# Fitting an antibody Fv to a mixed acidic and hydrophobic site on an anti-sigma factor antagonist

This site puts acidic loops right beside exposed hydrophobic side chains and the face of a helix. A binder has to cover the greasy parts while giving the nearby carboxylates polar partners to replace the water they lose. The target was an anti-sigma factor antagonist from Pseudomonadota, and the binder was an antibody Fv.

Target sequence: MKIETKEVNDIVIFELDGEVDLETSPTLRKNLLKHVNVGKSVIVGMNGVAYIDSSGIASLVEAYQTSRRNSSGFVLAAISDSAMRVLQLARLDKVFTIQATIDDAVRSLNS

Starting Fv: VH: QITLKESGPTLVKPTQTLTLTCTFSGFSLSTAQVYVSWIRQPPGKALEWLALISRHDTTLNNPSLKSRLTVTKDTSKNQVVLTMTNMDPVDTATYYCARIYGGLGFDYWGQGTLVTVSS VL: DIQMTQSPSSLSTSVGDRVTITCRASQGIVIFLAWYQQKPGKAPKLLIYEASSLQSGVASRFSGSGSGTDFTFTISSLQPEDVATYFCQQYFGGTFTFGQGTKLEIK

Structure prediction before any mutation:
Amino acid sequence: MKIETKEVNDIVIFELDGEVDLETSPTLRKNLLKHVNVGKSVIVGMNGVAYIDSSGIASLVEAYQTSRRNSSGFVLAAISDSAMRVLQLARLDKVFTIQATIDDAVRSLNS
Amino acid sequence: QITLKESGPTLVKPTQTLTLTCTFSGFSLSTAQVYVSWIRQPPGKALEWLALISRHDTTLNNPSLKSRLTVTKDTSKNQVVLTMTNMDPVDTATYYCARIYGGLGFDYWGQGTLVTVSS
Amino acid sequence: DIQMTQSPSSLSTSVGDRVTITCRASQGIVIFLAWYQQKPGKAPKLLIYEASSLQSGVASRFSGSGSGTDFTFTISSLQPEDVATYFCQQYFGGTFTFGQGTKLEIK
Repeated sequence: MKIETKEVNDIVIFELDGEVDLETSPTLRKNLLKHVNVGKSVIVGMNGVAYIDSSGIASLVEAYQTSRRNSSGFVLAAISDSAMRVLQLARLDKVFTIQATIDDAVRSLNS
Repeated sequence: QITLKESGPTLVKPTQTLTLTCTFSGFSLSTAQVYVSWIRQPPGKALEWLALISRHDTTLNNPSLKSRLTVTKDTSKNQVVLTMTNMDPVDTATYYCARIYGGLGFDYWGQGTLVTVSS
Repeated sequence: DIQMTQSPSSLSTSVGDRVTITCRASQGIVIFLAWYQQKPGKAPKLLIYEASSLQSGVASRFSGSGSGTDFTFTISSLQPEDVATYFCQQYFGGTFTFGQGTKLEIK
């Protein structure tokens, strides 16, 4: 799994590529919490994510809950059909803010 | 057709190092989303997860035992090896190896091997 | 560390009865909970994963429900071969913890 990070106007954008599983989720969790703990809004671009398991879901949920406590935004963007199916099984498609593109996610956080 | 089997010593003295081998068939640890894990069960008590290893040699250990546990694999032999240092009588348990596939819990288990730690 | 608390610790009931076992997690685990059956001297057998999904080859009388922190395992009609200890287990967040078990017996 690769993680590319950039910041635009106090929004941290992660672009993930590969599998988000037991092996890779600790790294994802650490990177997400680094920014949500200090109150930054976060976009997680998931276009390159073909597979996510319970450990990956846990990292996203923890980051989401932390962002809620700090009144910052947390948005998932560009989710593949297979990753969306996992979120839907866990009923998290109704919990997360999900946008079709990273650009849409940026706009949603600026409005 | 998926099977796992634990092998190693059944009696270990306090302070010694335990080495157990899990030999499996019917699946490959080279397959994506496959992990082999070690779990133990003291007599009459709850199961306790110990560790797991991935196809890329990434390991996750139970934090309460982290410094005592090493997990390695030999993919060509379909084997995963647990090493646990500084054994104590409280470590007396049945030790299992089990498979995780697709993050769905432990879907296949070995029969287990009882390891007794005593003088 | 996510603690799993099962209730009851033991249960004695009759063939044909509905059996209900509960499991509570110390924090939210979404749906990432499994149920296992373990007979004396044997390894656990996975029955249910993702709180409610039946493992292949498992009888339809077994079911599970719940999300978040409170989960229920049900045997719709107890059969003699269902005498065993049943465990819940969470697999949320890359850690794995088991409930203490519920010993099921027939009167």

Binder residues are marked HC (heavy chain) or LC (light chain), and unmarked residues belong to the target. Numbering runs sequentially along each chain and follows no antibody scheme. Every structure and binding effect here came from computation, and none was measured.

In the starting model, HC S54, HC H56 and HC T58 hydrogen-bonded to E23, while HC Y35, HC L60, HC I100 and LC F96 surrounded L22. The light chain also covered the helix from S54 to V61. Each mutant was built on the current lead, the best design up to that point, and compared with it.

## HC Y35R/LC F92M

HC Y35R/LC F92M was predicted to weaken binding greatly and was dropped. HC Y35 had hydrogen-bonded to D21 and leaned on L22, while LC F92 had covered A58 and V61. The mutant could not be placed reliably on the target, so its contacts were unknown. Arginine might suit an aspartate but be a poor replacement for a ring against leucine, although neither substitution was tested alone.

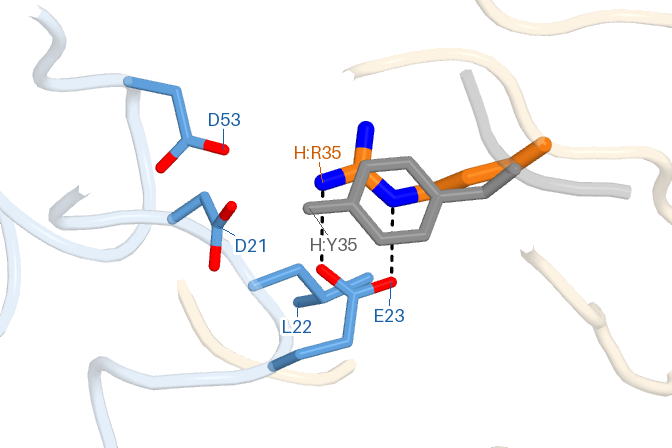
HC Y35R near D21, L22, E23 and D53, with the old side chain in gray, the new one in orange and target residues in blue. Here and below, any dashes link polar atoms that lie close in one sampled model; the text counts only contacts that most of the models share.

## HC Y35I/HC G102Y

HC Y35I/HC G102Y was predicted to be very harmful, leaving the starting design as the current lead. Again, no trustworthy complex emerged. Isoleucine cannot reproduce the tyrosine's hydrogen bond to D21, and a large ring may have crowded the spot where the HC G102 backbone had bonded to Y51. Either could have been responsible.

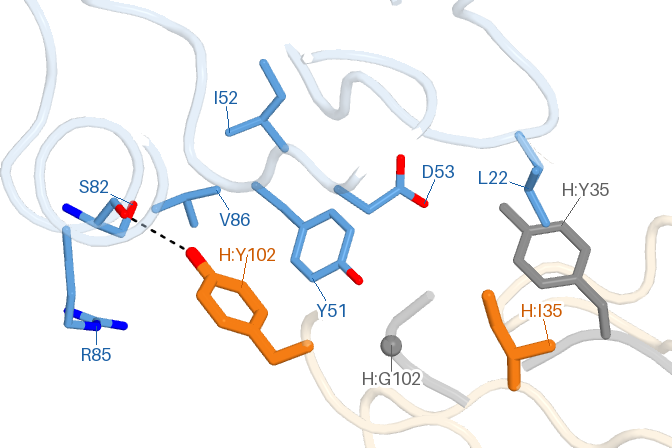
HC Y35I and HC G102Y amid target residues including L22, Y51, D53 and R85.

## HC Q33H

HC Q33H was predicted to strengthen binding, and this mutant became the current lead. Glutamine had simply rested against Y51. Histidine kept that contact and also reached E19, both touching it and hydrogen-bonding to it. An imidazole offers a flat face to a tyrosine and an NH donor to a carboxylate, which probably suited this mixed aromatic and acidic patch.

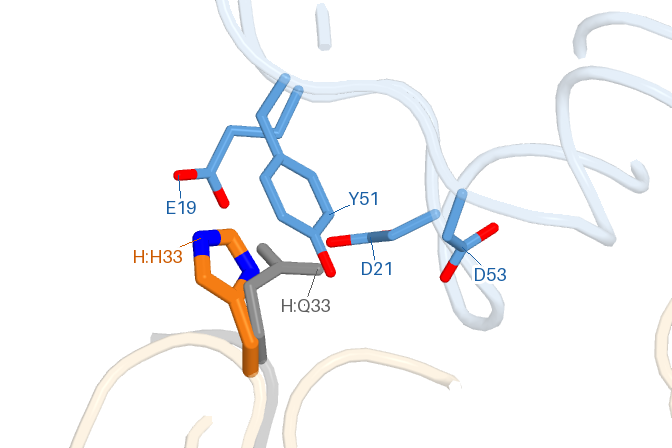
HC Q33H beside E19, D21, Y51 and D53.

## LC F92L/LC G93I

Weaker binding was predicted for LC F92L/LC G93I, so it was not kept. Leucine still met A58, as phenylalanine had. LC G93 had grazed S54, S55 and A58, whereas isoleucine grazed only A58. Elsewhere, HC H33 gained a hydrogen bond to D21 and HC I100 gained contact with L22, so the contacts did not readily explain the loss. A branched residue in place of glycine may have strained the loop.

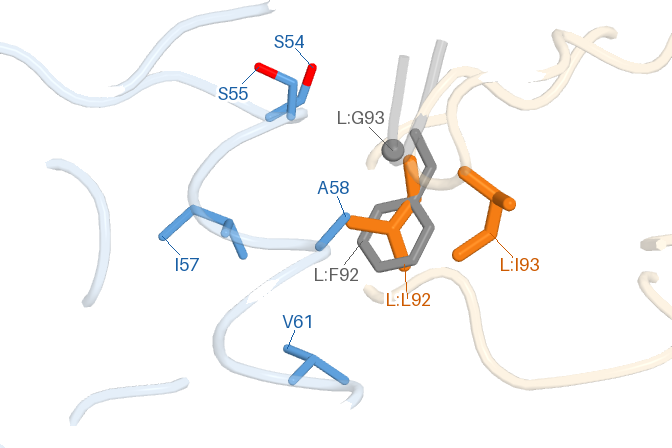
LC F92L and LC G93I along S54, S55, I57, A58 and V61.

## HC A32R/HC G105N

HC A32R/HC G105N was predicted to be helpful, and both substitutions joined HC Q33H in the current lead. Alanine had made no lasting contact, but arginine formed a salt bridge with E19. HC position 105 had no steady partner before or after. Meanwhile, LC F92 picked up I57 and LC I31 let go of L89. The new charge pair was the likeliest source of the gain, though an indirect effect of asparagine on CDR-H3 could not be excluded.

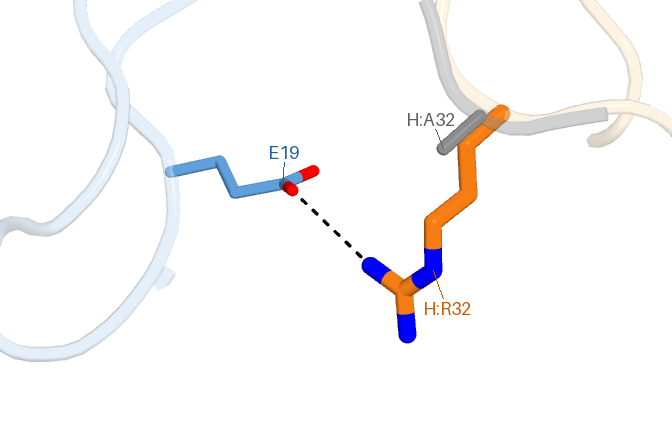
HC A32R and target residue E19.

## HC G102A

HC G102A was predicted to be harmless, with no real gain, and was not adopted. Glycine had made a backbone hydrogen bond to Y51, while alanine only brushed that residue. Apparently the position had room for a methyl group, and the hydrogen bond contributed little overall.

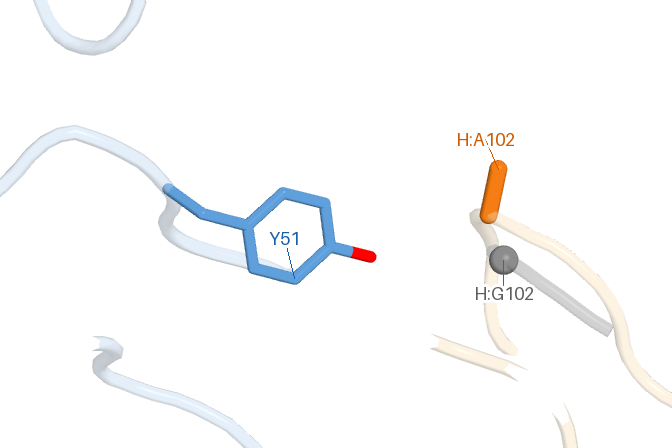
HC G102A next to Y51.

## HC L52I/LC F32N

The prediction for HC L52I/LC F32N was weaker binding, so the current lead stood. Both leucine and isoleucine at HC position 52 touched L22. LC F32 had lain across S54 and I57. Asparagine stayed on S54 and hydrogen-bonded to its backbone but lost I57, as did LC F92. Uncovering that hydrophobic side chain plausibly cost more than the new hydrogen bond repaid.

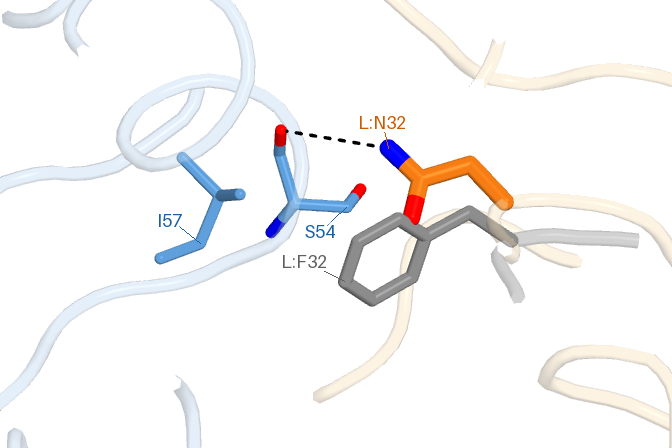
LC F32N beside S54 and I57.

## HC L104I/LC F32L

HC L104I/LC F32L was predicted to strengthen binding, and both substitutions were carried forward. HC L104 had touched L22 and D53, whereas isoleucine sat against S54 and S55. At LC position 32, contact moved from S54 and I57 to I57 and A58, a wholly nonpolar pair well suited to leucine.

The Fv also shifted on the target. HC H33 traded its hydrogen bond with E19 for one with D21, and HC Y35 bonded to D21 as well. Backbone hydrogen bonds from HC G102 to Y51 and from LC Y91 to S54 disappeared. The benefit may have come from this overall reseating, and it could not be assigned to either substitution alone.

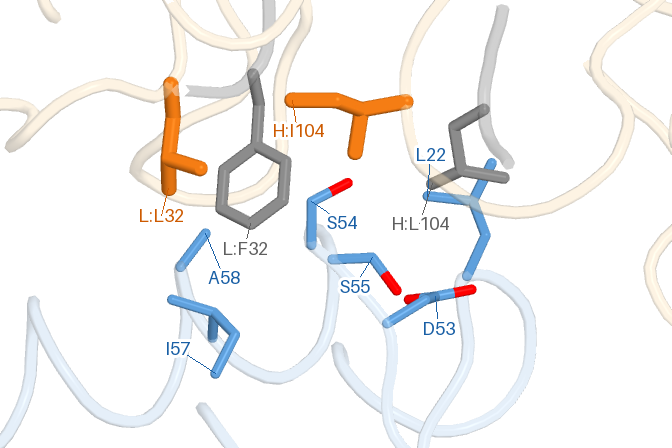
HC L104I and LC F32L with L22, D53, S54, S55, I57 and A58.

## LC G28N

LC G28N left predicted binding essentially unchanged and was not retained. Glycine and asparagine both hydrogen-bonded to Q65 through their backbone. That interaction needs no particular side chain, which probably explains why the added amide made no difference.

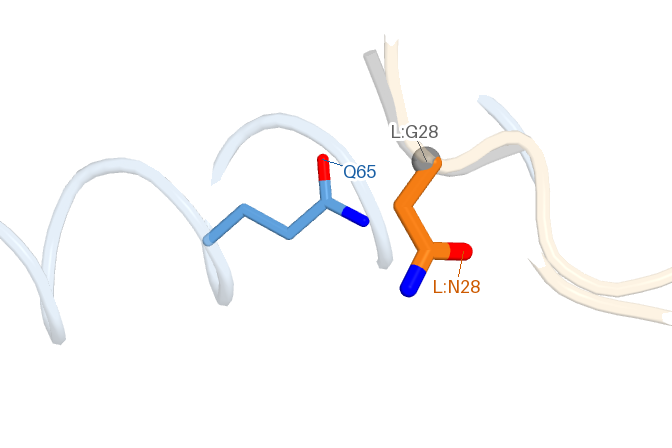
LC G28N near Q65.

## LC G28Y/LC F92M

LC G28Y/LC F92M was predicted to be neutral, so the current lead stayed. Tyrosine gave up the backbone hydrogen bond to Q65 and instead lay against V61 and Q65. Methionine preserved the phenylalanine's contacts with A58 and V61 but not E62. A flexible nonpolar chain seemed able to cover this part of the helix, although gains and losses at the two positions might have cancelled.

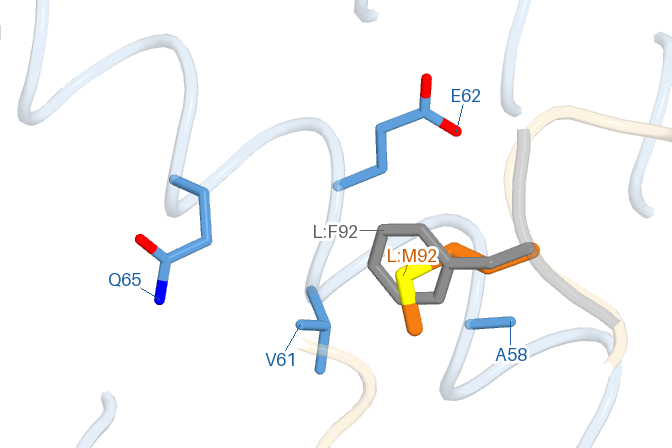
LC F92M with A58, V61, E62 and Q65.

## HC H33T/LC G28T

HC H33T/LC G28T was predicted to be harmful and was set aside. Histidine had spanned E19, D21 and Y51 and hydrogen-bonded to D21, but the shorter threonine reached only Y51. LC T28 kept the backbone bond to Q65 and added some packing there. Since that light-chain position had tolerated other residues, losing the histidine was the more likely cause.

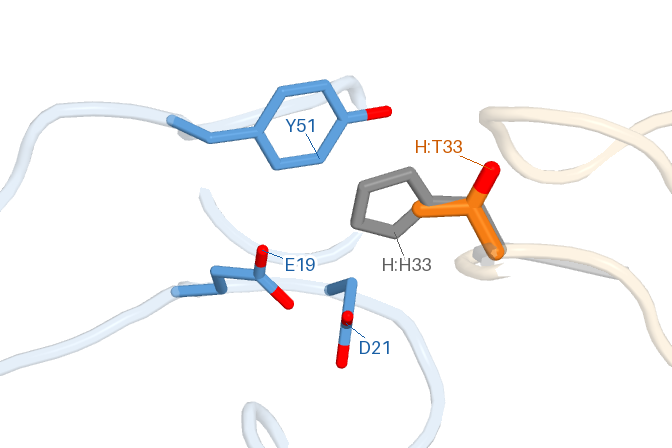
HC H33T beside E19, D21 and Y51.

## HC S54F

On its own, HC S54F was predicted to weaken binding sharply, and serine was retained. Its hydroxyl had hydrogen-bonded to E23. Phenylalanine touched L22 and E23 but had no donor to offer. HC Y35 also lost its contact with E23, including a bond to that residue's backbone, and HC T58 no longer packed there. The bulky ring probably disrupted the polar pocket around the glutamate.

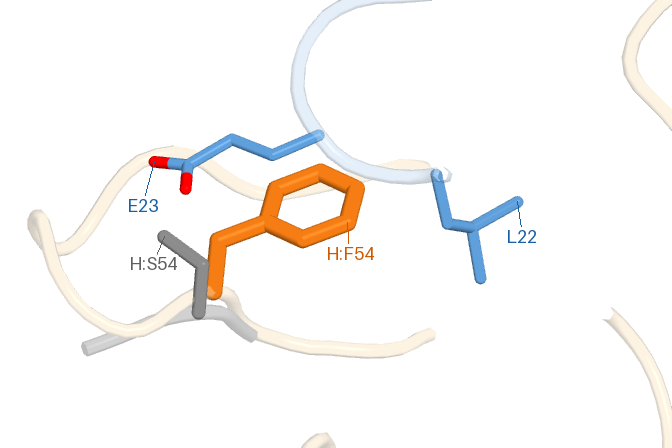
HC S54F next to L22 and E23.

## HC L60V/LC G94S

A large drop in binding was predicted for HC L60V/LC G94S, which was discarded. Leucine had reached both L22 and P26, while valine only skimmed L22. LC G94 had been in marginal contact with R29, and serine found no steady partner. LC Y91 gained S54, but HC H33 lost D21 and HC Y35 lost its bond to the E23 backbone. Shortening the leucine may have loosened the fit around this loop, though the serine could have contributed.

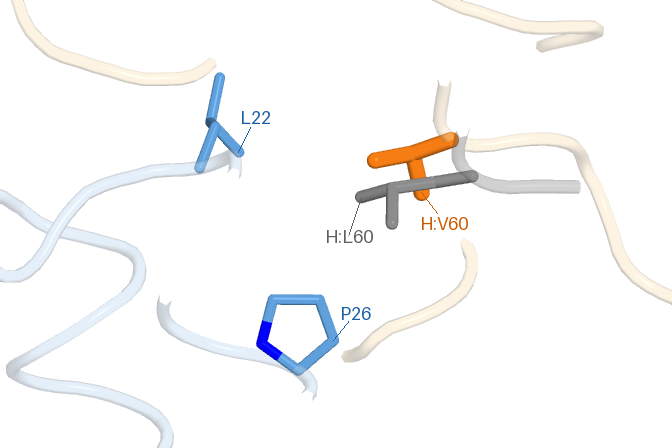
HC L60V with L22 and P26.

## HC H33M/HC G103I

HC H33M/HC G103I was predicted to be severely harmful and went no further. Methionine covered E19, D21 and Y51 as histidine had, but without the hydrogen bond to D21. The HC G103 backbone had bonded to D53, whereas isoleucine made no lasting contact. HC Y35 lost its bonds to D21 and the E23 backbone, and HC I100 came off L22. Acidic groups left covered but short of donors were a plausible cause.

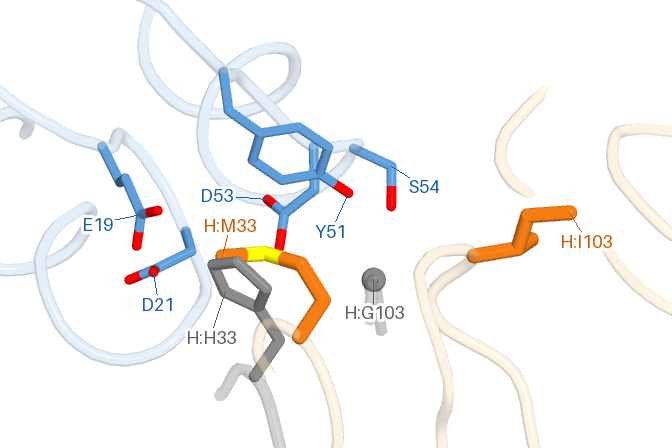
HC H33M and HC G103I among E19, D21, Y51, D53 and S54.

## HC S54T/LC G94R

With HC S54T/LC G94R, predicted binding was much weaker, and neither substitution was kept. Threonine preserved the serine's hydrogen bond to E23. Where glycine had hardly met R29, arginine pressed against P26 and R29, bringing two positive charges together. HC H33 switched its hydrogen bond from D21 to E19, and HC Y35 lost its bonds to D21 and the E23 backbone. New packing on L22 and S54 did not compensate. Repulsion was the obvious suspect, but the threonine was never tested separately.

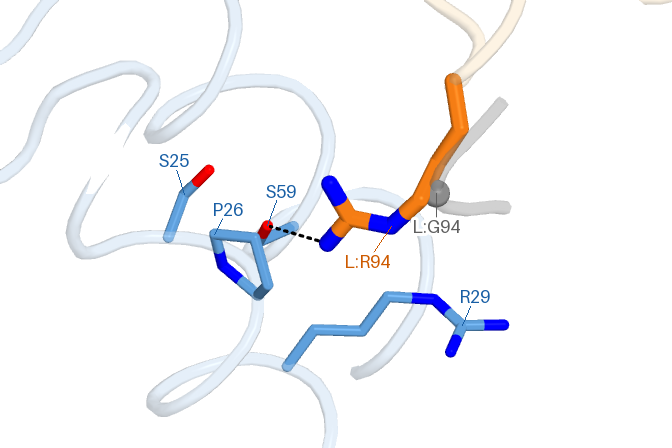
LC G94R near S25, P26, R29 and S59.

## LC Y91V

LC Y91V was predicted to weaken binding greatly, so tyrosine stayed. Its ring had bridged L22 and S55, linking the target's loop and helix, and valine held neither. Other light-chain contacts went too: LC G28 with Q65, LC V30 with target L92, and LC F92 with A58. This suggested that the large side chain helped seat the light chain as a whole.

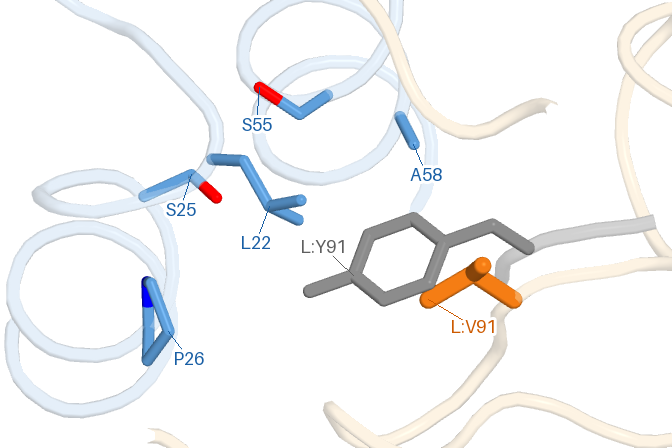
LC Y91V with L22, S25, P26, S55 and A58.

## HC T58V/LC V30I

HC T58V/LC V30I was predicted to be harmless but no better, and the current lead was unchanged. Valine still touched E23 but lacked the threonine's hydrogen bond. LC I30 met V61 and target L92 just as valine had, and HC Y35 gained a bond to the L22 backbone. E23 could apparently spare this donor, perhaps because HC S54 and HC H56 remained and valine has nearly the shape of threonine.

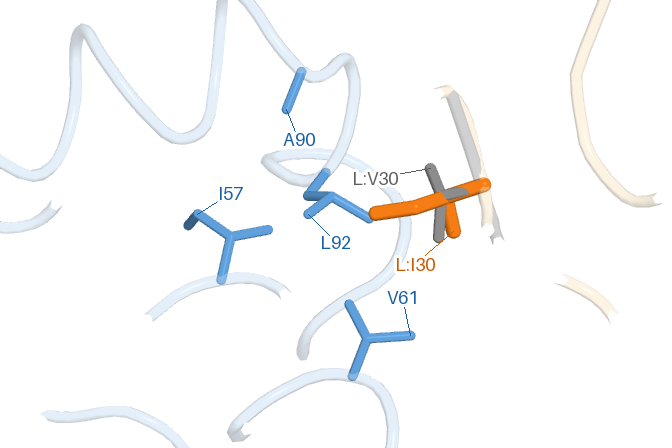
LC V30I among target residues I57, V61, A90 and L92.

## HC H33E/HC I104K

HC H33E/HC I104K was predicted to be highly harmful and was rejected. Glutamate touched and hydrogen-bonded to Y51 but abandoned the histidine's contacts with E19 and D21. Lysine lost the isoleucine's hold on S54 and S55. The Fv shifted, bringing HC R32 onto Y51 and HC R55 into a salt bridge with E19, while HC Y35 lost its hydrogen bonds and HC L60 left L22. Repulsion from the acidic loop and the cost of burying a lysine could both have played a part.

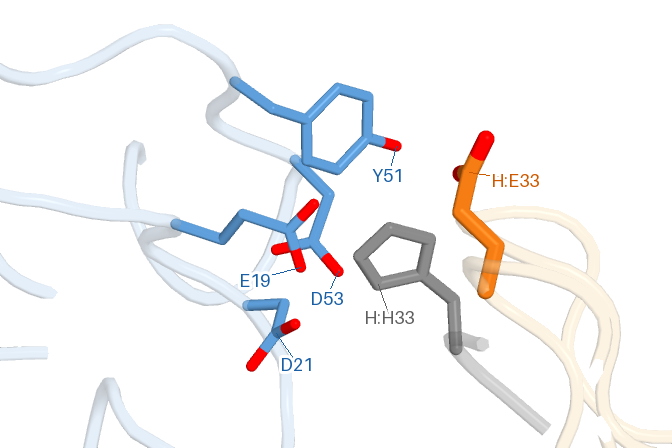
HC H33E beside E19, D21, Y51 and D53.

## What this target wants from a binder

The best design overall combined HC A32R/HC Q33H/HC L104I/HC G105N/LC F32L and was predicted to bind far more strongly than the starting Fv.

Final Fv: VH: QITLKESGPTLVKPTQTLTLTCTFSGFSLSTRHVYVSWIRQPPGKALEWLALISRHDTTLNNPSLKSRLTVTKDTSKNQVVLTMTNMDPVDTATYYCARIYGGINFDYWGQGTLVTVSS VL: DIQMTQSPSSLSTSVGDRVTITCRASQGIVILLAWYQQKPGKAPKLLIYEASSLQSGVASRFSGSGSGTDFTFTISSLQPEDVATYFCQQYFGGTFTFGQGTKLEIK

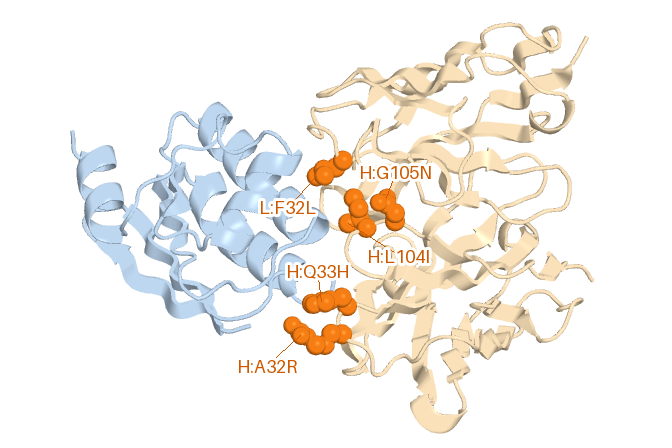
The final complex, with the target in pale blue, the binder in pale orange and side chains that differ from the start as orange spheres.

Along the acidic loop, the predictions favored donors and positive charge: arginine at HC 32 for E19, histidine at HC 33 for D21 and Y51, and tyrosine at HC 35 for D21 and the E23 backbone. The E23 side chain was served by a small hydroxyl residue at HC 54 together with HC H56, and D53 by the backbone of HC G103.

Around L22, the preferred designs kept hydrophobic side chains with enough reach, notably LC Y91 and HC L60, supported by HC L52, HC I100 and LC F96. Along the helix they had isoleucine at HC 104, leucine at LC 32 and a sizeable nonpolar residue at LC 92. Many of these preferences rested on paired substitutions, so the firmest were those at HC 33, HC 54 and LC 91. LC 28 tolerated varied side chains, and HC 58, HC 102 and LC 30 accepted conservative changes.

The predictions argued against a bulky ring at HC 54 and a short side chain at LC 91. Less directly, they disfavored replacing HC Y35, shortening HC L60, putting a polar residue at LC 32, and adding branched bulk at HC G103 or LC G93. They also disfavored like charges across the interface, whether an acid facing E19 and D21 or an arginine facing R29.